Client: The target is the transcriptional regulator MntR from the Bacteroidota/Chlorobiota group.

Target sequence: MLSQAVEDYLKAIYKLHDGAPVSTTDLARTLDVSSASVTNMVKKLAQNGFLVHESYRGVSLTSAGEKIALEIIRHHRLLETYLREIMGYDWEQMHDEAERLEHHISEEFEAKLDEMLGFPTVDPHGDPIPARDGTISDLGGAPISTFDKGALIRILRVPDEDPMLLHQLEDHALLPGSEVRLLGDSTDETELLVQIVDQQVSITKETAGKIFGELISPPAIK

Starting minibinder: SEREKELDAKAKKFHKKLEGINDFFRDARDDIIDTLDEAEQMVKDSADKDQEALEKIEDQKFQTYQAFLIIFVGLLEIFLAFKRLLKRLA

Predicted starting complex, target first:
């Protein structure tokens, strides 16, 4: 069984990777560890075949490293689904508890959790839960800020890194599965106005860029 | 209906009991882990840095999490069984 530190590193590298190698500086910041610790762990992980270290560019996961990262992400997202939907944890509590537990669950426990939850494909944020074979779906959608005024949109994903934002979104029922109609930009164009049920809600363009949705109905003809 | 309101109230009370039980064991787990972390730091700060003690501490942390996970699964099974009962009664 790999150490918790190894698993945390591989998960962080996967999540930080956006088509380019992950810098050791970003990794040290994300994991809140010293540059010396990062250098030592990266060398160890490269020697074990989990990543490739490229001078000046950073690190990238191998197929073996990516598989481990996706297994931990799968554990995390299944645990979050249980904690949120069954135990009623708030957004901070569910994330923190999933982080504590993800390293300790066996494949047998994970399979049981998956089955008991009904084989969920997305977590409470709308993030895809990686499959057991290590594949992960791109659920699609686009930032809700990019759709035309008048469009009816189903929310697919909300950002998972800011508990305060998640509480605000929940207070306005702006969560995965909700349907909203775009009403257009505010006068100064800093906010997006949306209609949900019978309420109008204003969200910043920054926030709207982090909420992903899919088109249900195009705008009505003018 | 009056039946649906009564069943819903019982479901909420039962669910709150399960949450309380989970919280109790989670807190106990965390207290044990905190104690083990302190013991680990004391060994690391000592001159002889007893490696066998460090390994036993790490094993005990692992066993503490395993014990909690057994309880966690049991609570999930109880909740799902209760949910099925409520569905049948509705």
């Amino acid at each position: 069984m790999l150490s918790q530190a190894v698993e945390d590193y591989l998960k962080a590298i996967y999540k930080l990777h956006d088509g380019a190698p992950v810098s050791t500086t970003d990794l040290a910041r994300t994991l809140d560890v010293s540059s010396a610790s990062v250098t030592n762990m990266v060398k160890k992980l490269a020697q074990n075949g989990f990543l490739v270290h490229e001078s000046y560019r950073g690190v990238s996961l191998t197929s073996a490293g990516e598989k481990i990262a996706l297994e931990i992400i799968r554990h995390h997202r299944l645990l979050e689904t249980y904690l949120r939907e069954i135990m009623g944890y708030d957004w901070e509590q569910m994330h923190d508890e999933a982080e504590r537990l993800e390293h300790h669950i066996s494949e047998e426990f994970e399979a049981k959790l998956d089955e008991m939850l009904g084989f969920p494909t997305v977590d409470p944020h709308g993030d895809p839960i990686p499959a057991r074979d290590g594949t992960i779906s791109d659920l699609g959608g686009a930032p809700i800020s990019t759709f035309d005024k008048g469009a009816l949109i189903r929310i697919l994903r909300v950002p998972d890194e800011d508990p305060m934002l998640l509480h605000q979104l929940e207070d306005h029922a702006l969560l995965p599965g909700s349907e909203v109609r775009l009403l257009g930009d505010s006068t100064d164009e800093t906010e997006l106005l949306v209609q949900i049920v019978d309420q109008q809600v204003s969200i910043t363009k920054e926030t709207a860029g982090k909420i992903f949705g899919e088109l249900i109905s195009p705008p009505a003809i003018k | 209906s009056e039946r649906e309101k009564e069943l819903d109230a019982k479901a909420k009370k039962f669910h709150k009991k399960l949450e309380g039980i989970n919280d109790f064991f989670r807190d106990a787990r965390d207290d044990i882990i905190d104690t083990l972390d302190e013991a680990e730091q004391m060994v690391k700060d000592s001159a002889d840095k007893d490696q066998e003690a460090l390994e036993k501490i790490e094993d005990q942390k692992f066993q503490t999490y395993q014990a909690f996970l057994i309880i966690f699964v049991g609570l999930l099974e109880i909740f799902l069984a209760f949910k099925r009962l409520l569905k049948r009664l509705a």

Consultant: All structures and changes in binding described here are computed predictions, not measurements.

Client: What does the first step, N22Y in the binder, do?

Consultant: N22, on helix 1, touches target M87 and hydrogen-bonds to target Y89. The substitution is predicted to strengthen binding greatly, and it becomes the running best. Tyrosine lies against the target's Y82, L83, M87, Y89 and E97, with a hydrogen bond to E97. Its ring probably fills space that asparagine leaves empty. Binder D23 also gains a hydrogen bond to target Y89.

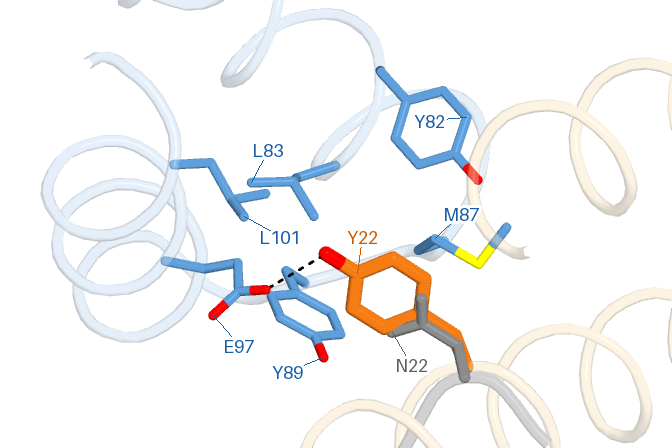
N22Y beside target Y82, L83, M87, Y89 and E97, with the old side chain gray, the new one orange and target residues blue. Here and below, any dashes link polar atoms that lie close in one sampled model; the description keeps to bonds found in a majority of the models.

Client: What about L69Y, on helix 2?

Consultant: L69 rests against target F109. This step is predicted to weaken binding sharply, so leucine stays. No reliable bound arrangement emerges, which leaves crowding by the larger ring as only a guess.

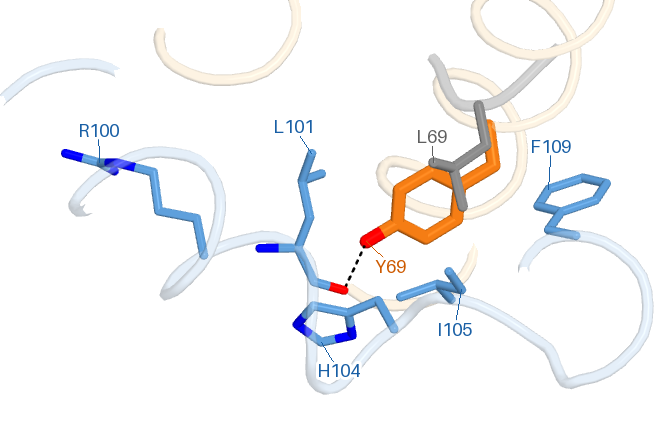
L69Y near target H104, I105 and F109.

Client: And Y22A?

Consultant: Y22 spans the target patch around M87 and bonds to target E97. Alanine is predicted to weaken binding greatly and is dropped. The complex cannot be modelled with confidence, but a methyl group presumably replaces neither the ring's packing nor its hydrogen bond.

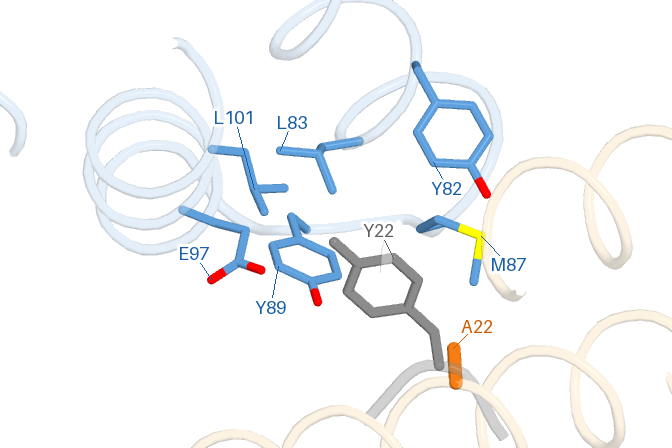
Y22A among target Y82, M87, Y89 and E97.

Client: How does L76W fare?

Consultant: L76, on helix 2, contacts the target's Y82, I86 and M116. Weaker binding is predicted, and the running best stands. Tryptophan keeps target Y82 and M116 but loses I86, while binder Y22, L75 and E77 each give up some packing. Its bulk may push neighbouring contacts apart.

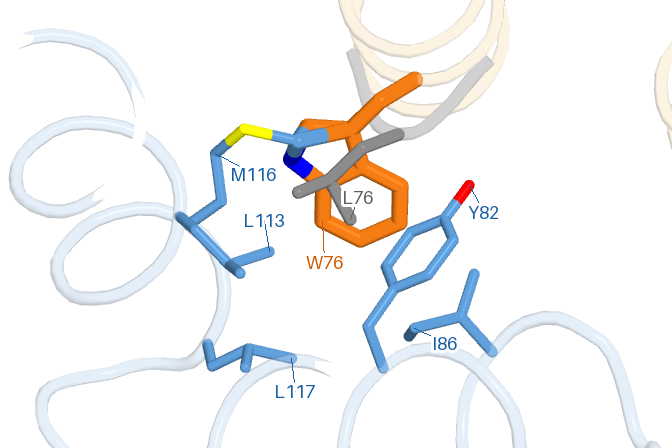
L76W beside target Y82, I86 and M116.

Client: Suppose R29N and L76V come together?

Consultant: R29, on helix 1, forms a salt bridge with target E97, close to the like-charged target R100. L76 sits against target Y82, I86 and M116. The pair is predicted to weaken binding substantially and is not kept. Asparagine trades the salt bridge for a hydrogen bond to target R100, and the shorter valine loses target I86. Either loss could be responsible.

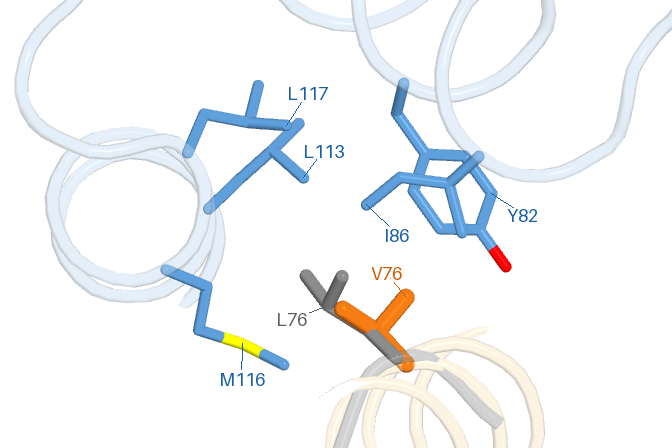
L76V beside target Y82, I86 and M116.

Client: What happens with F68D?

Consultant: F68, on helix 2, leans on target L101. The prediction is much weaker binding, so phenylalanine remains. Aspartate gives up that hydrophobic contact and places a negative charge near target E97, which probably repels it.

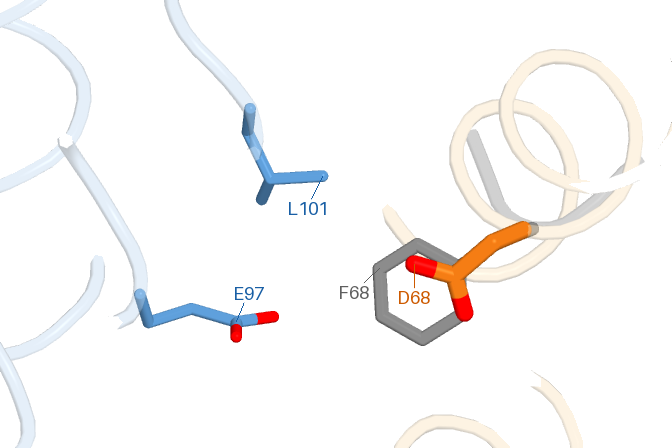
F68D near target E97 and L101.

Client: And Y22M with F72S?

Consultant: Y22 covers the target patch around M87. F72, on helix 2, nestles among the target's L79, Y82, L101, F109 and L113, and its backbone hydrogen-bonds to that Y82. Together the substitutions are predicted to weaken binding greatly, and neither carries forward. There is no trustworthy structure to inspect. Removing both rings plausibly hollows out the interface, though their effects cannot be separated.

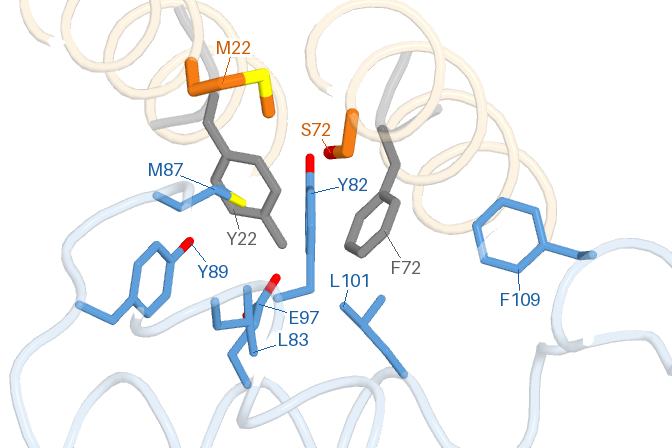
Y22M and F72S among target Y82, M87, L101 and F109.

Client: What does R26F do?

Consultant: R26, on helix 1, hydrogen-bonds to target Y89 and lies along target E97. Binding is predicted to weaken markedly, so arginine stays. The variant's placement is uncertain, but phenylalanine cannot supply that hydrogen bond and probably suits an acidic neighbour less well.

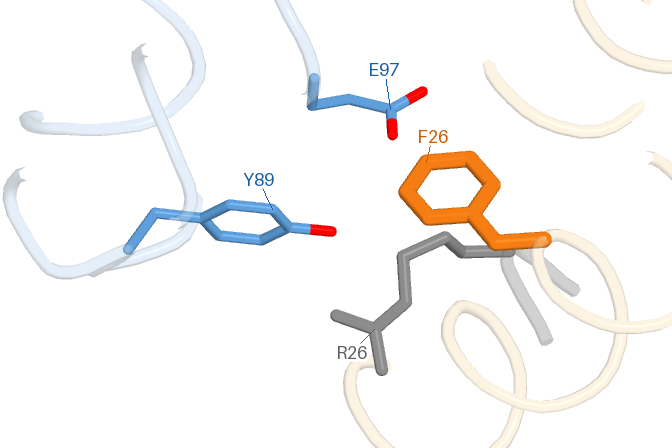
R26F beside target Y89 and E97.

Client: How about R29S plus Y65I?

Consultant: R29 pairs with target E97, while Y65, on helix 2, touches target L101 and H104. This combination is predicted to weaken binding severely and is set aside. Without a dependable model of the complex, the cause stays open. Serine cannot form the salt bridge, but isoleucine may contribute too.

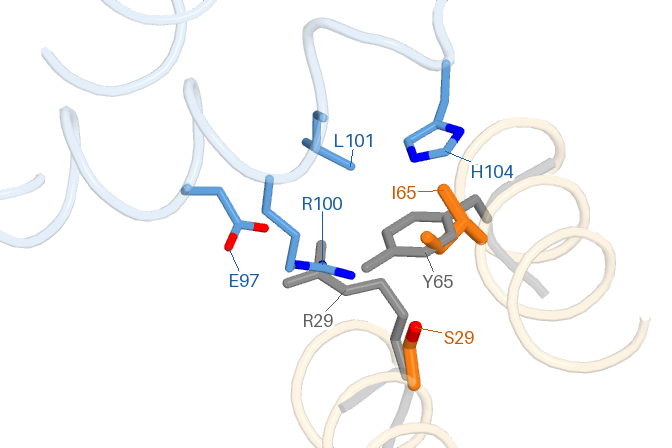
R29S and Y65I near target E97, R100, L101 and H104.

Client: And Q66L?

Consultant: Q66, on helix 2, hydrogen-bonds to the backbone of H104 in a target loop. Leucine is predicted to weaken binding greatly, leaving the running best unchanged. Its contacts cannot be assigned reliably. A nonpolar side chain cannot make that bond, which may help position the binder against the loop.

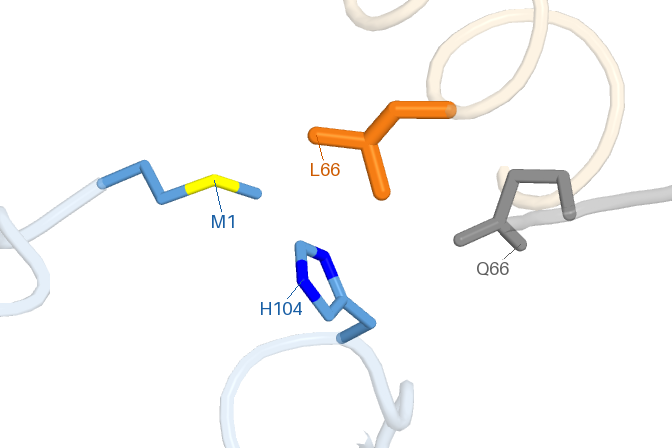
Q66L, laid onto the earlier design's pose, near target M1 and H104.

Client: What comes of V73L?

Consultant: V73, on helix 2, meets target F109 and K112. This step is predicted to strengthen binding, and it joins N22Y in the running best. Leucine keeps both contacts and reaches target L113, while binder L76 picks up target L117. The added hydrophobic packing seems to outweigh a lost salt bridge between binder E77 and target K112.

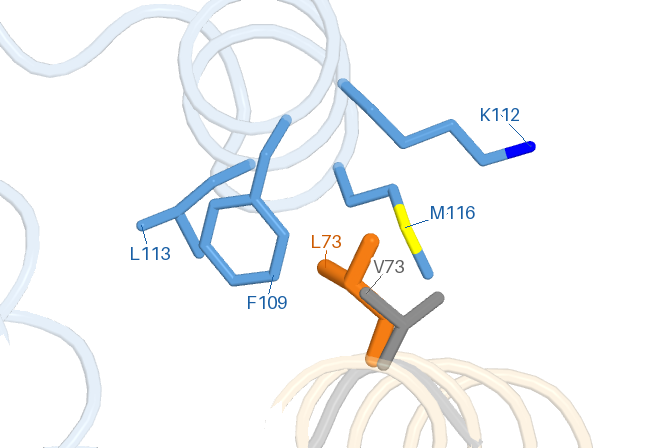
V73L beside target F109, K112 and L113.

Client: What about Y22V on that design?

Consultant: Y22 still contacts the target's Y82, L83, M87, Y89 and E97. Valine is predicted to weaken binding sharply, so tyrosine stays. Of those partners valine keeps only M87, and binder F72 loses target L79 and L101. A short hydrophobic side chain apparently cannot span this patch.

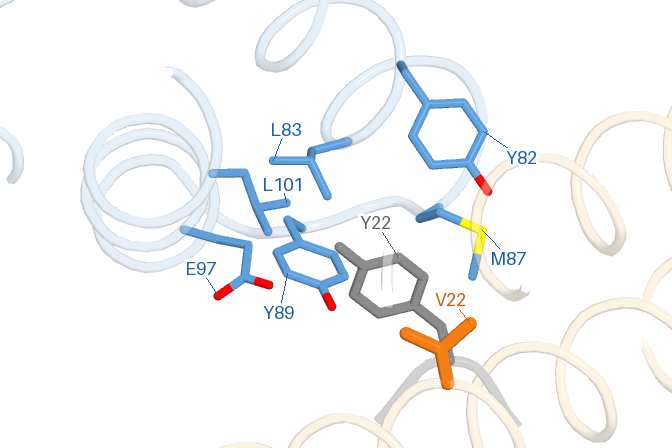
Y22V among target Y82, M87, Y89 and E97.

Client: And F72Y together with F79M?

Consultant: F72 occupies the hydrophobic site around target L101 and F109, and binder F79, further along helix 2, touches target I86. Much weaker binding is predicted, and both phenylalanines remain. The tyrosine retains only target Y82 and L101, while methionine just grazes target I86. A hydroxyl may fit poorly in the nonpolar site, but this step isolates neither substitution.

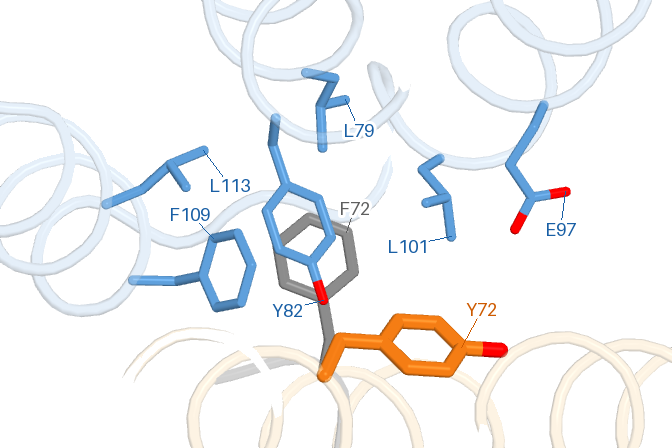
F72Y among target L79, Y82, L101, F109 and L113.

Client: What do H15Q and E19A do together?

Consultant: Both sit on helix 1, where H15 only brushes target E85 and I86, and E19 rests on target M87. The pair is predicted to strengthen binding, and both enter the running best. Glutamine hydrogen-bonds to the backbone of target E85 and I86 and lies against the latter, while alanine keeps the contact with target M87. The new bonds are a plausible explanation, although removing the glutamate could also help.

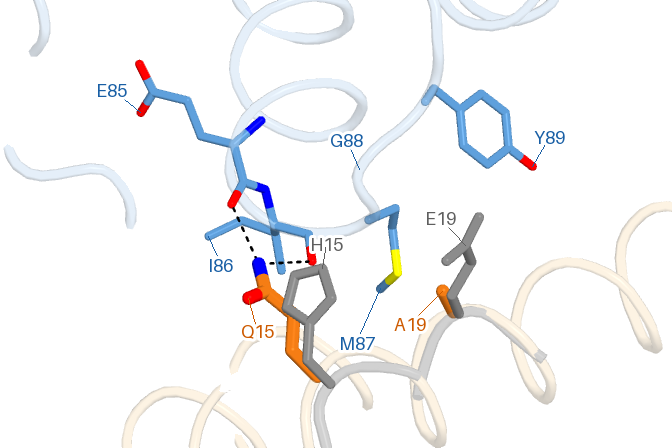
H15Q and E19A beside target E85, I86 and M87.

Client: How does Y65W compare?

Consultant: Y65 contacts target L101 and H104. Predicted binding is essentially unchanged, so the running best keeps tyrosine. Tryptophan holds both contacts, adds target R100 and hydrogen-bonds to target H104. The contacts do not explain why these additions bring no gain.

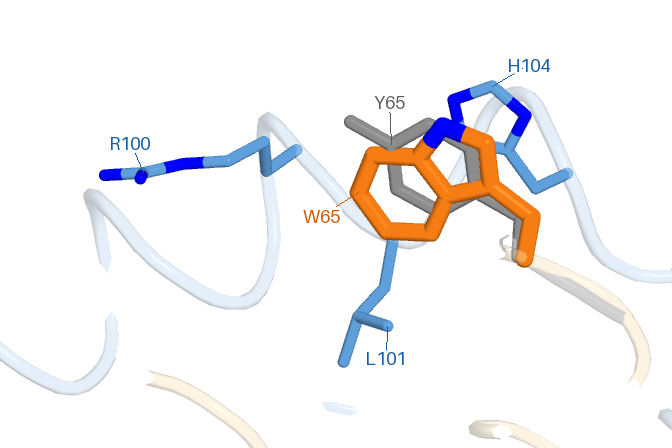
Y65W near target R100, L101 and H104.

Client: And Y65E?

Consultant: This replaces the same ring against target L101 and H104. Binding is again predicted to stay about level, and tyrosine is retained. Glutamate loses target L101, keeps H104 and forms a salt bridge with target R100. Charge pairing may compensate for the packing, or the position may simply contribute little.

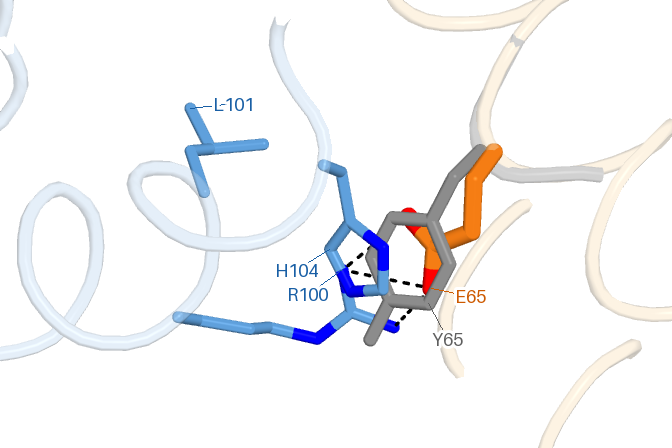
Y65E near target R100, L101 and H104.

Client: What about F72Q?

Consultant: F72 touches the target's L79, Y82, L101, F109 and L113. Glutamine is predicted to weaken binding and is not adopted. It keeps only target F109, and binder L73 loses target L113. A flexible polar side chain is probably a poor filler for this hydrophobic site.

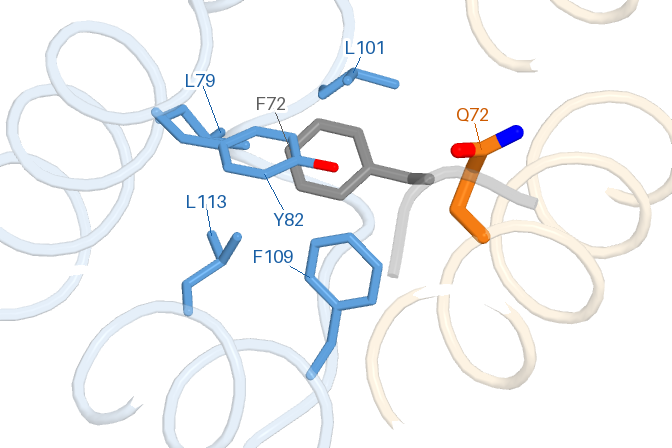
F72Q among target L79, Y82, L101, F109 and L113.

Client: And Y22E?

Consultant: Y22 lies across the target's Y82, L83, M87 and Y89 and bonds to target E97. This substitution is predicted to weaken binding greatly, so it is dropped. Glutamate still touches target M87 and Y89, hydrogen-bonding to the latter, but loses the remaining packing. Its charge also sits near target E97, likely turning an attraction into a repulsion.

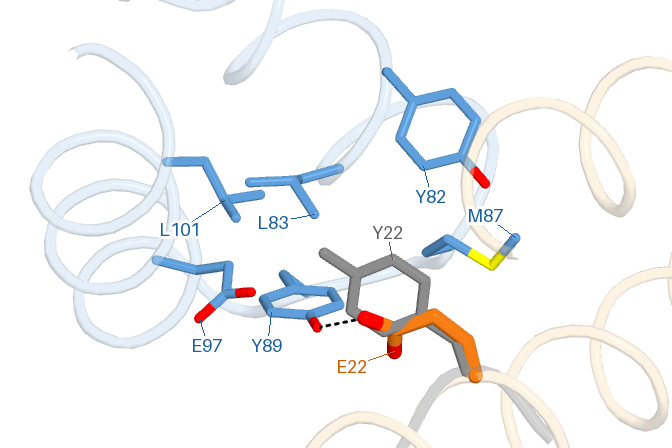
Y22E among target Y82, M87, Y89 and E97.

Client: Which design comes out best overall?

Consultant: The one carrying H15Q, E19A, N22Y and V73L. Its interface is modelled with confidence, and it is predicted to bind much more strongly than the start.

Final sequence: SEREKELDAKAKKFQKKLAGIYDFFRDARDDIIDTLDEAEQMVKDSADKDQEALEKIEDQKFQTYQAFLIIFLGLLEIFLAFKRLLKRLA

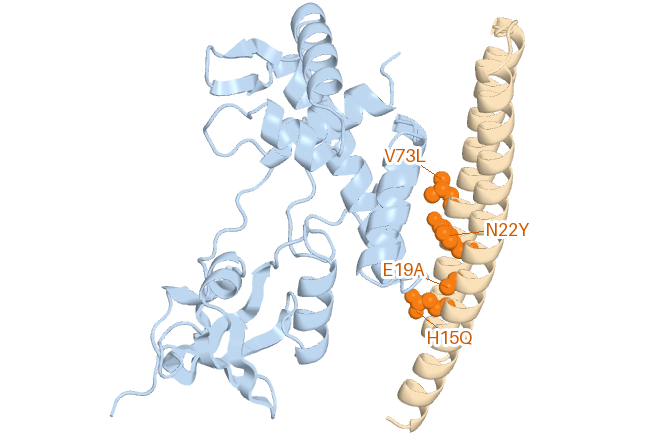
The whole final complex, with the target pale blue, the binder pale orange and the side chains that differ from the start as orange spheres.

Client: So what does this target want from a binder?

Consultant: The predictions favor a closely fitted hydrophobic centre. On the binder, that means tyrosine at 22 to span the patch around target M87 and bond to target E97, phenylalanines at 68 and 72 against target L101, and leucines at 69, 73 and 76 along the target helix bearing F109, L113 and M116.

Around that centre, they favor binder R26 and Q66, which hydrogen-bond to target loops. Binder R29, and Q15 with A19, also look useful, though that evidence comes only from paired substitutions. Binder position 65 is more permissive, accepting tyrosine, tryptophan or glutamate.

They argue against shrinking binder residue 22, placing acids at 22 or 68 near target E97, making 72 polar, putting bulky rings at 69 or 76, and swapping the hydrogen-bonding side chains at 26 and 66 for nonpolar ones.